Redesigning a Two-Helix Face Against a DUF2383 Domain

The target is a DUF2383 domain-containing protein from Rhodanobacteraceae, and the binder is a 77-residue minibinder. Structures and outcomes here are all computed: the effect of each mutation is inferred from how a structure prediction model scores the interface, not from an experiment.

Target sequence: MALATQPLYNALIRRSIDLQRLCQLAAQQVVEPGLRVVLLENAAALELFVLDLQMELSARGGRPATTGRWRGPLQRRLASWWARGMPLKDTQWIRLLSRREAVLVRHFEEAMALAPIDTAQCLRRLASRLQAIHLDMGMLAGVPH

Starting design: MRRRRRIAKVQLRRIKRSLREVEANPPSPSEMKRLYKRLKEFFRVLRKNGGDAETVREALRLMRRFRRLYERYRRRR

This is the structural model for those sequences.
Amino acid sequence: MALATQPLYNALIRRSIDLQRLCQLAAQQVVEPGLRVVLLENAAALELFVLDLQMELSARGGRPATTGRWRGPLQRRLASWWARGMPLKDTQWIRLLSRREAVLVRHFEEAMALAPIDTAQCLRRLASRLQAIHLDMGMLAGVPH
Amino acid sequence: MRRRRRIAKVQLRRIKRSLREVEANPPSPSEMKRLYKRLKEFFRVLRKNGGDAETVREALRLMRRFRRLYERYRRRR
């Protein structure tokens, strides 16, 4: 059971690490002070979210991923290049983060569908925390709920 | 809708949630002080930027609610 769930959790963990890093980068780059506060809060929440995912896998006997950098060095390079060479406006940061959040939510949904019921219930509780962040980002983007 | 207004609404909702959590389970005095400083700074920025009347009124209600909570908490300690 635990070993069979390790690839499932680690796919989510690596993607969650990538999102957390992107959110930290966005917080450093945005202009509006209130937006910076929201994004810093999101980055902190995602850091705890990643830790909780890692702890859940460890409790199940698996070995959690600790970094996503090897999985997405090109993606991170492109994001950094975009921010430096063609700086994103605050609205573009909001939309980018919201899109990446939506992708991660879908991966959680897919993982829950494939997982045993106890794992799916755990993932659902974690996913609700991510959905709360995503709801806020949708509000910032002006998207109806 | 202006981006600042949407940001303020998100911040206000998060502050409300934090206050409910603190009311249910009071944190350390240093965390109470940190929350209060955050609320004061939010209100200062909201007033400076000309926040709409509804948002300002709600922020004031939260400040009064926090002050009552903090005074109650301090007296119990």

In the predicted complex, the binder's helix 1 does most of the touching. Its Ile7 rests on the target's Glu32, Gly34, Leu35 and Leu140, and its Val10 on the target's Val38, Asp136, Met139 and Leu140. Around them sits a ring of binder arginines. Arg4 pairs with the target's Glu32, Arg13 with Asp136, and Arg14 with both Glu41 and Asp136. From helix 2, Arg38 also reaches the target's Glu41. The surface is thus a greasy strip edged with acids. Each mutant below is compared with the parent, the best design so far.

1. Problem: Can four arginines be swapped at once? The mutations are arginine 3 to lysine, arginine 13 to tyrosine, arginine 14 to asparagine and arginine 38 to leucine. In the parent, Arg3 lies against the target's Thr91, Arg13 pairs with Asp136 and covers Met139, Arg14 bridges Glu41 and Asp136 and hydrogen-bonds to Asn42 and the backbone of Val38, and Arg38 pairs with Glu41. Solution: Predicted affinity is far lower, and the parent stays. The model settles on no reliable pose, so there are no new contacts to read. Three positive charges facing target acids are gone, which probably hurts, but the mutations can't be separated.

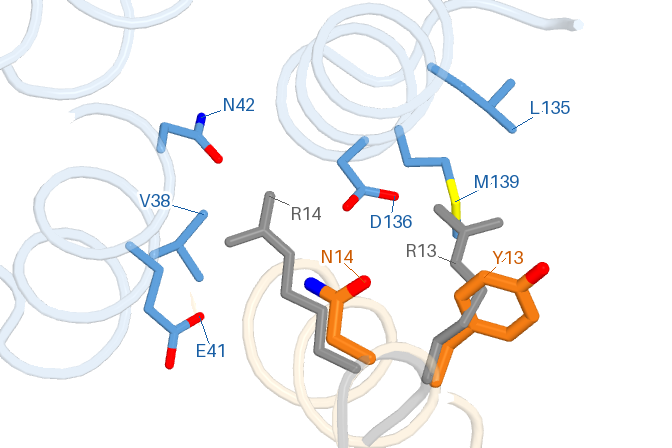
Arginine 14 to asparagine and arginine 13 to tyrosine, laid onto the parent's pose, near the target's Val38, Glu41, Asn42, Leu135, Asp136 and Met139. Each close-up shows one of several predicted models, with close polar atoms joined by dashes; the text goes by what most predictions agree on, which may be fewer bonds.

2. Problem: Does position 6 need arginine, or just a positive charge? The mutation is arginine 6 to lysine. Arg6 lies over the target's Met139, Leu140 and Gly142 and hydrogen-bonds to the backbone of Leu140. Solution: The mutant ranks about level with the parent, which is kept. Lys6 only grazes the same three residues, and Ile7 and Val10 each lose a contact. Lysine keeps the charge, which may be why so little changes.

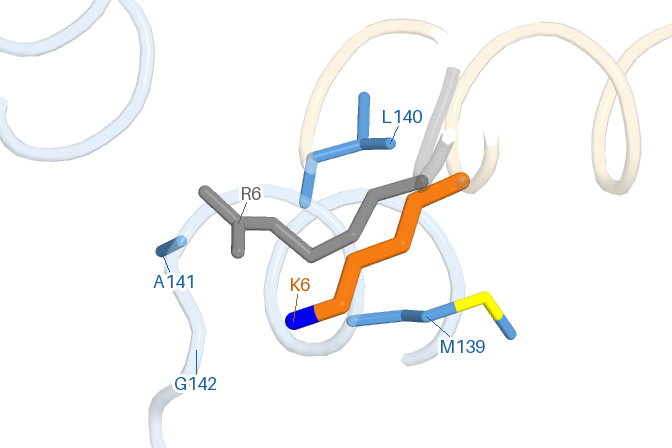
Arginine 6 to lysine, near the target's Met139, Leu140, Ala141 and Gly142.

3. Problem: What if arginine 14 alone becomes glutamine? The old side chain bridges the target's Glu41 and Asp136 and hydrogen-bonds to Asn42 and the backbone of Val38. Solution: Predicted affinity falls a long way, and the parent stays. No trustworthy pose emerges. Glutamine is polar but uncharged, so in this parent the loss of two salt bridges is the likely cost.

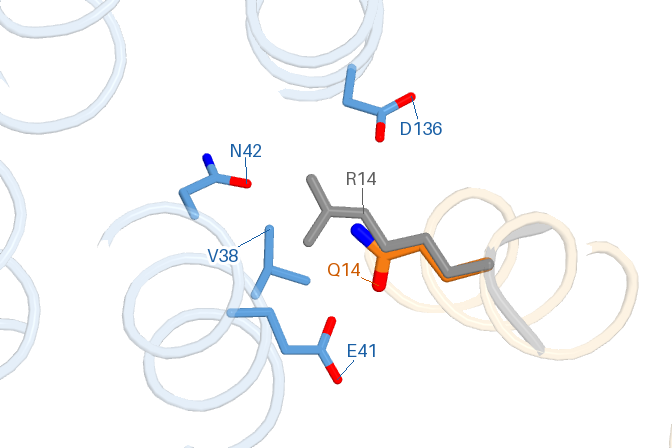
Arginine 14 to glutamine, laid onto the parent's pose, near the target's Val38, Glu41, Asn42 and Asp136.

4. Problem: Would a greasy residue serve better at the start of helix 1? The mutations are arginine 3 to leucine, arginine 44 to aspartate and valine 45 to serine. Arg3 touches the target's Thr91, while Arg44 and Val45, on helix 2, have no steady contact. Solution: This mutant ranks higher and becomes the parent. Leu3 now lies against the target's Ile94, a match of nonpolar surfaces that may help. Asp44 and Ser45 still touch nothing steadily, but since all three changed together, their share is unknown.

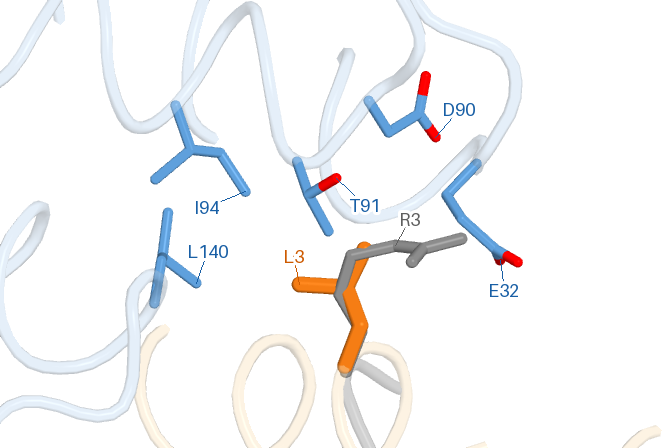
Arginine 3 to leucine, near the target's Glu32, Asp90, Thr91, Ile94 and Leu140.

5. Problem: Can more greasy surface be added? The mutations are leucine 3 to phenylalanine, arginine 4 to methionine and arginine 38 to isoleucine. Leu3 touches the target's Ile94, Arg4 pairs with Glu32, and Arg38 pairs with Glu41. Solution: Predicted affinity is lower, so the parent is retained. Phe3 reaches more of the target, namely Asp90, Thr91 and Ile94. Met4 still covers Glu32 but cannot pair with it, and Ile38 has no steady contact. Two lost salt bridges probably outweigh the wider contact, though the trial doesn't isolate them.

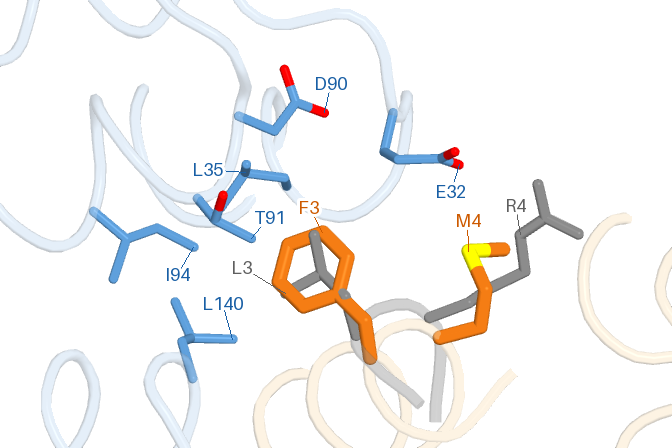
Leucine 3 to phenylalanine and arginine 4 to methionine, near the target's Glu32, Leu35, Asp90, Thr91, Ile94 and Leu140.

6. Problem: How does helix 1 take reshaped greasy residues and a new aromatic one? The mutations are leucine 3 to isoleucine, isoleucine 7 to valine and arginine 14 to tyrosine. Leu3 touches the target's Ile94, Ile7 covers Glu32, Gly34, Leu35 and Leu140, and Arg14 holds Glu41, Asp136, Asn42 and the backbone of Val38. Solution: The mutant ranks far lower and is dropped. The model gives no dependable pose. Tyr14 lacks the charge that paired with two acids, a plausible cause, but the two milder swaps came with it and cannot be cleared.

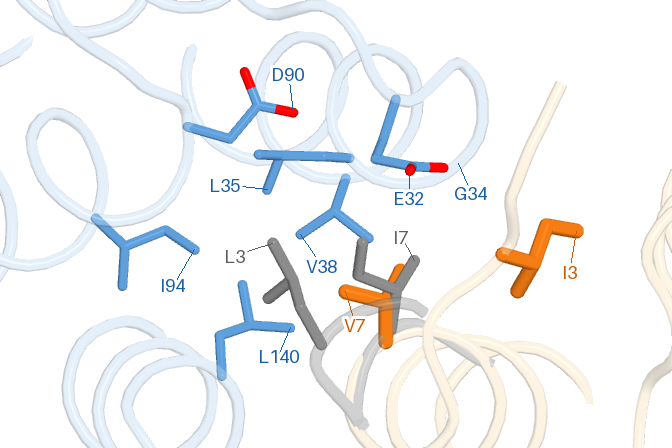
Isoleucine 7 to valine and leucine 3 to isoleucine, laid onto the parent's pose, near the target's Glu32, Gly34, Leu35, Val38, Asp90, Ile94 and Leu140.

7. Problem: Does arginine 6 to lysine behave differently now that Leu3 is in place? In this parent, Arg6 lies on the target's Leu140 and Gly142 and hydrogen-bonds to the backbone of Leu140. Solution: Predicted affinity is essentially unchanged, and the parent stays. Lys6 keeps its hold on Leu140 and gives up the rest. As before, the preserved positive charge may be enough here.

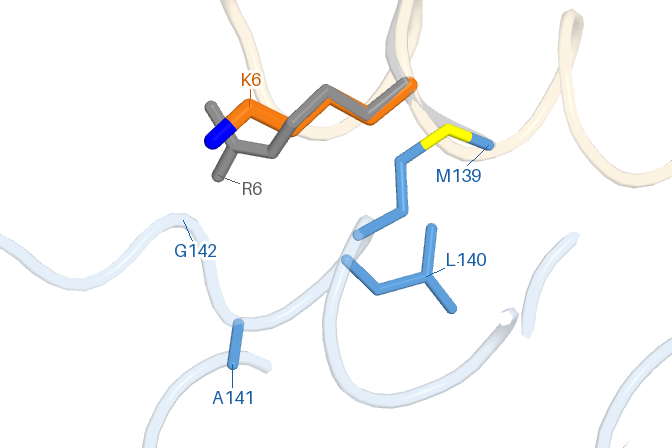
Arginine 6 to lysine in the newer parent, near the target's Met139, Leu140, Ala141 and Gly142.

8. Problem: Can helix 1 be retuned at four places together? The mutations are arginine 6 to lysine, glutamine 11 to serine, arginine 14 to glutamine and lysine 16 to arginine. Arg6 holds the target's Leu140 and Gly142, Gln11 rests on Gly34, Arg14 makes its two salt bridges and two hydrogen bonds, and Lys16 touches nothing steadily. Solution: Predicted affinity rises, and this mutant is the new parent. Gln14 keeps the hydrogen bonds to the target's Asn42 and the backbone of Val38, and also covers Val38 and Glu41. Ser11 just brushes Val38, Lys6 stays on Leu140, and Arg16 remains free. Elsewhere, Arg17 now pairs with Asp136, which may make up for the charge lost at 14. The contacts don't show why glutamine 14 works here and not on its own earlier, or which partner matters.

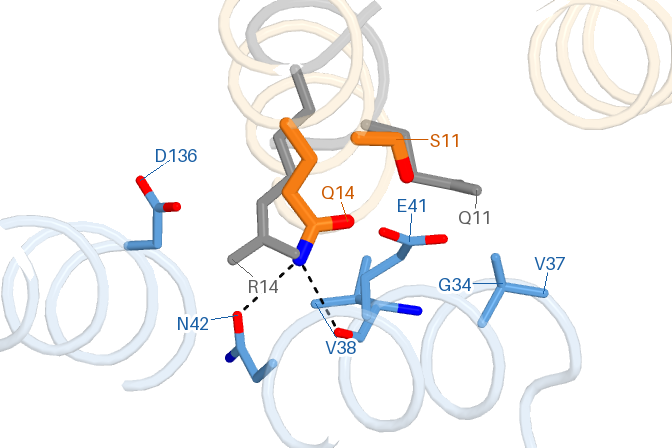
Arginine 14 to glutamine and glutamine 11 to serine, near the target's Gly34, Val37, Val38, Glu41, Asn42 and Asp136.

9. Problem: Can a silent position on helix 2 be put to work? The mutation is leucine 39 to histidine, and Leu39 has no steady contact with the target. Solution: The mutant ranks lower, and the parent is kept. His39 does settle on the target's Glu41, and the binder's Glu41 and Phe42 gain contacts with Val37 and Gly34, while Arg38 loses Val37. More contacts come with a worse prediction, and the contact list doesn't explain it. Leu39 may matter inside the binder instead.

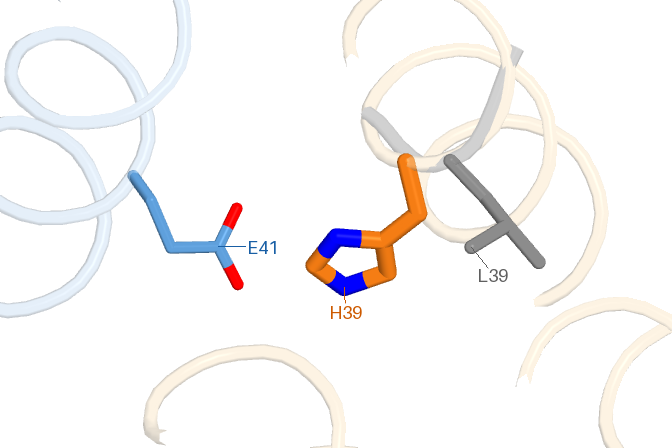
Leucine 39 to histidine, with the old binder laid onto the new pose, near the target's Glu41.

10. Problem: Do rings suit the polar side of helix 1? The mutations are serine 11 to isoleucine, arginine 13 to histidine, glutamine 14 to histidine and arginine 17 to tyrosine. Ser11 brushes the target's Val38, Arg13 pairs with Asp136 and covers Met139, Gln14 holds Val38, Glu41 and Asn42, and Arg17 pairs with Asp136. Solution: Predicted affinity drops sharply, leaving the parent in place. His13 only skims Asp136, His14 keeps Glu41 but no hydrogen bonds, Tyr17 touches nothing steadily, and Ile11 adds just a light touch on Gly34. Phe42 gains Val37 and Val38. Losing both arginine pairings with Asp136 is the likeliest cost, though four mutations are mixed.

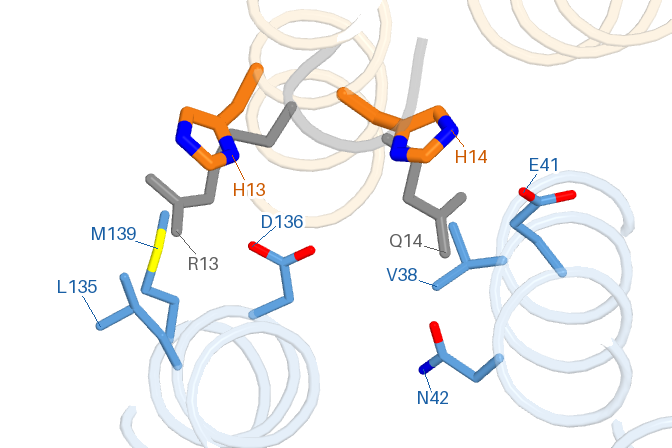
Glutamine 14 to histidine and arginine 13 to histidine, near the target's Val38, Glu41, Asn42, Leu135, Asp136 and Met139.

11. Problem: Will position 11 accept a negative charge? The mutation is serine 11 to aspartate, and Ser11 makes only a faint contact with the target's Val38. Solution: The mutant ranks far lower, and the parent holds. No reliable pose is found. A negative charge facing a nonpolar valine, on a surface already rich in acids, is probably unwelcome.

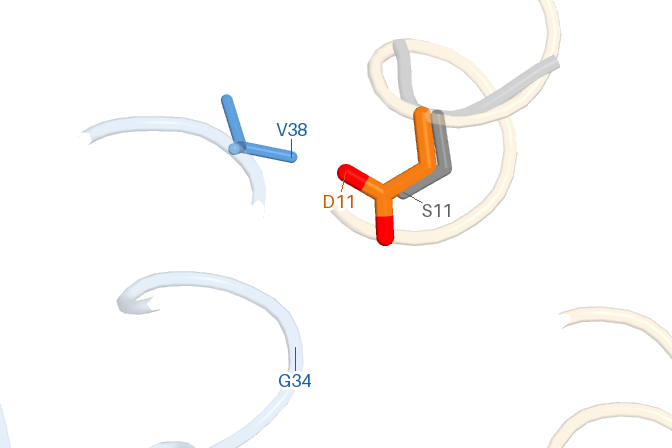
Serine 11 to aspartate, laid onto the parent's pose, near the target's Gly34 and Val38.

12. Problem: How much do three outlying arginines matter? The mutations are arginine 4 to isoleucine, arginine 17 to glutamine and arginine 38 to proline. Arg4 pairs with the target's Glu32, Arg17 with Asp136, and Arg38 with Glu41 while also covering Val37. Solution: Predicted affinity is far lower, and the parent stays. The pose can't be trusted. Three salt bridges are removed, and proline tends to disrupt a helix, so either could be to blame.

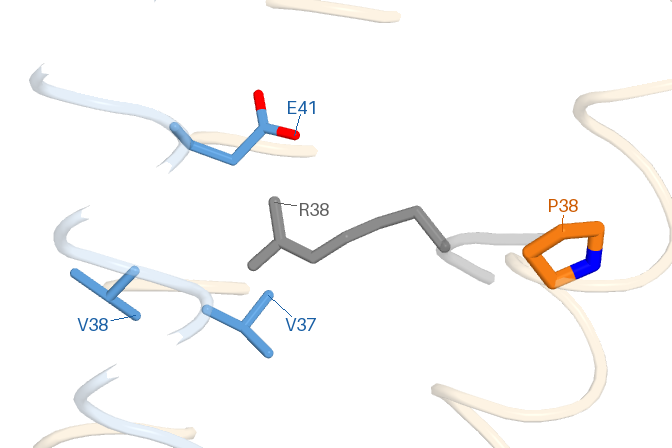
Arginine 38 to proline, laid onto the parent's pose, near the target's Val37, Val38 and Glu41.

13. Problem: Is a large aromatic useful at position 42 of helix 2? The mutation is phenylalanine 42 to asparagine, and Phe42 has no steady contact with the target. Solution: The mutant ranks higher and becomes the parent. Asn42 rests on the target's Val37, joined by Ser45, while Ile7 lets go of Glu32 and Arg38 of Val37. The smaller side chain may leave more room along this helix.

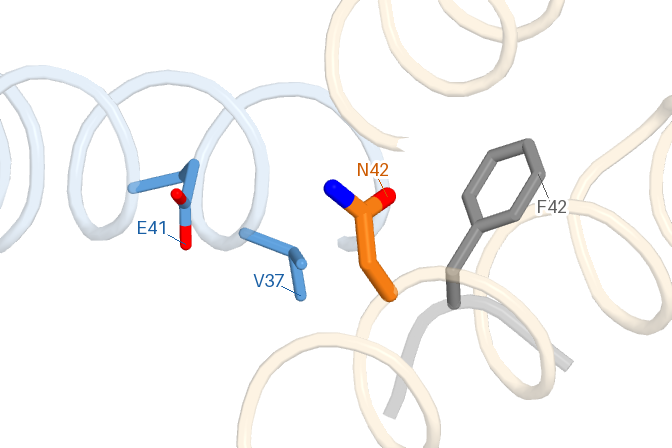
Phenylalanine 42 to asparagine, with the old binder laid onto the new pose, near the target's Val37 and Glu41.

14. Problem: Does the proline near the start of helix 2 matter? The mutation is proline 29 to alanine, and Pro29 has no steady target contact. Solution: Predicted affinity barely moves, so the parent is kept. Ala29 touches nothing steadily either, which fits a position away from the interface.

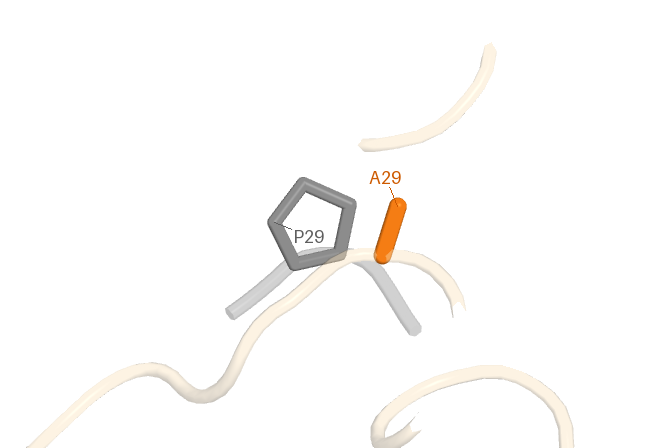
Proline 29 to alanine, with no target residue close enough to be drawn.

15. Problem: Can a big aromatic replace arginine 13? The mutation is arginine 13 to tryptophan. Arg13 pairs with the target's Asp136 and covers Met139. Solution: The mutant ranks far lower, and the parent remains. The predicted pose changes, and Trp13 has no steady contact in it. Tryptophan is bulky and uncharged, so it cannot replace the pairing with Asp136.

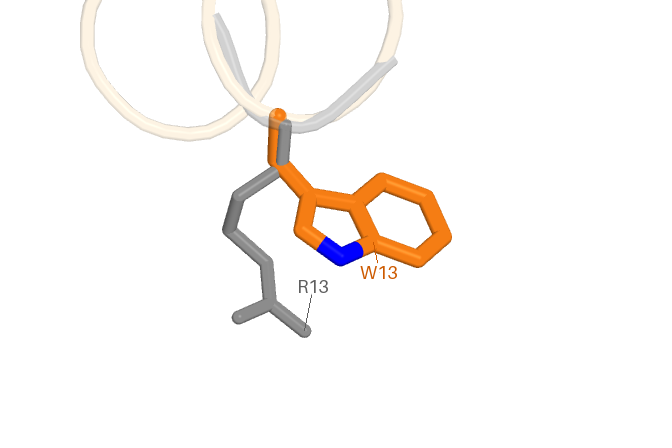
Arginine 13 to tryptophan, with the old binder laid onto the new pose and no target residue close enough to be drawn.

16. Problem: Can position 14 rely on greasy contact alone? The mutations are glutamine 14 to methionine, serine 30 to alanine and arginine 38 to alanine. Gln14 covers the target's Val38 and Glu41 and hydrogen-bonds to Asn42 and the backbone of Val38, Ser30 is free, and Arg38 lies on Ala44. Solution: Predicted affinity is lower, and the parent is unchanged. Met14 still covers Val38 and Glu41 but has no hydrogen bonds, Ala30 stays free, and Ala38 barely reaches Glu41. Ile7 regains Glu32. The lost hydrogen bonds are a fair suspect, but the change at 38 is tangled with them.

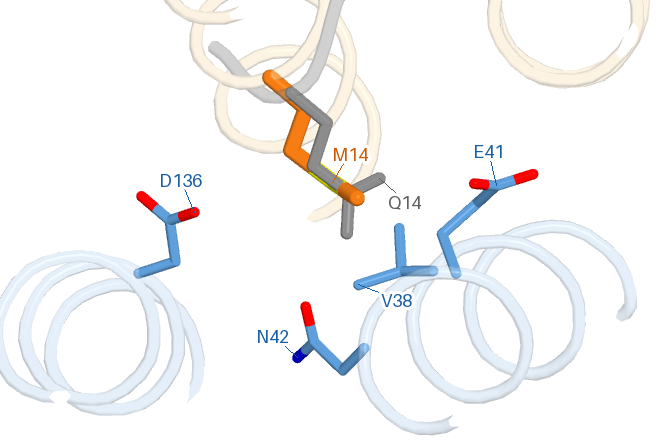
Glutamine 14 to methionine, near the target's Val38, Glu41, Asn42 and Asp136.

The best design overall is the phenylalanine 42 to asparagine mutant. It carries Leu3, Lys6, Ser11, Gln14, Arg16, Asn42, Asp44 and Ser45, and its predicted affinity is far higher than the starting design's.

Final design: MRLRRKIAKVSLRQIRRSLREVEANPPSPSEMKRLYKRLKENFDSLRKNGGDAETVREALRLMRRFRRLYERYRRRR

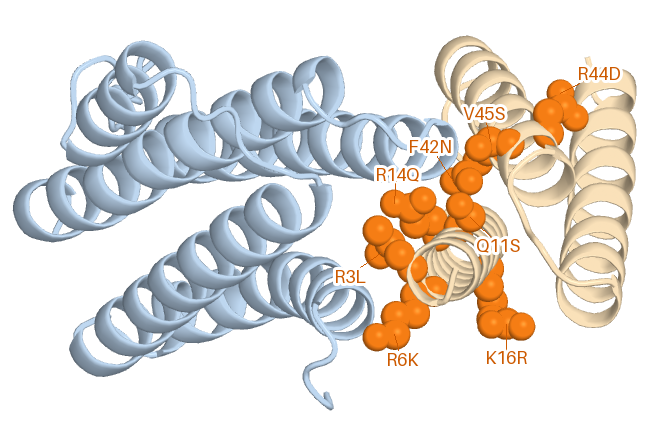
The whole final complex, with the target in pale blue, the binder in pale orange and the side chains that differ from the start as orange spheres.

What does this target want from a binder? The predictions favor a helix 1 that sets greasy side chains on the strip and positive ones by the acids. Ile7 and Val10 cover the target's Leu35, Val38 and Leu140; Val10 was never changed, and Ile7 only alongside others. At position 3, leucine against Ile94 belongs to the best design, while phenylalanine and isoleucine appeared only in mixed mutants that ranked lower.

Position 13 wants arginine, facing Asp136: tryptophan alone was predicted to be far worse, and mutants with tyrosine or histidine there fell too. Arginines at 4, 17 and 38 look worth keeping for Glu32, Asp136 and Glu41, though they were only replaced in groups. Position 6 takes arginine or lysine equally well.

Position 14 favors a side chain that can hydrogen-bond to Asn42 and the backbone of Val38. Arginine and glutamine both can, but glutamine was favored only alongside other mutations. Position 11 suits small, neutral serine and should not be aspartate. On helix 2, asparagine is preferred to phenylalanine at 42, and leucine 39 is best left alone.

Above all, the predictions advise against adding negative charge beside this acidic surface, trading its arginine partners for aromatics, or judging a mutation by its number of contacts.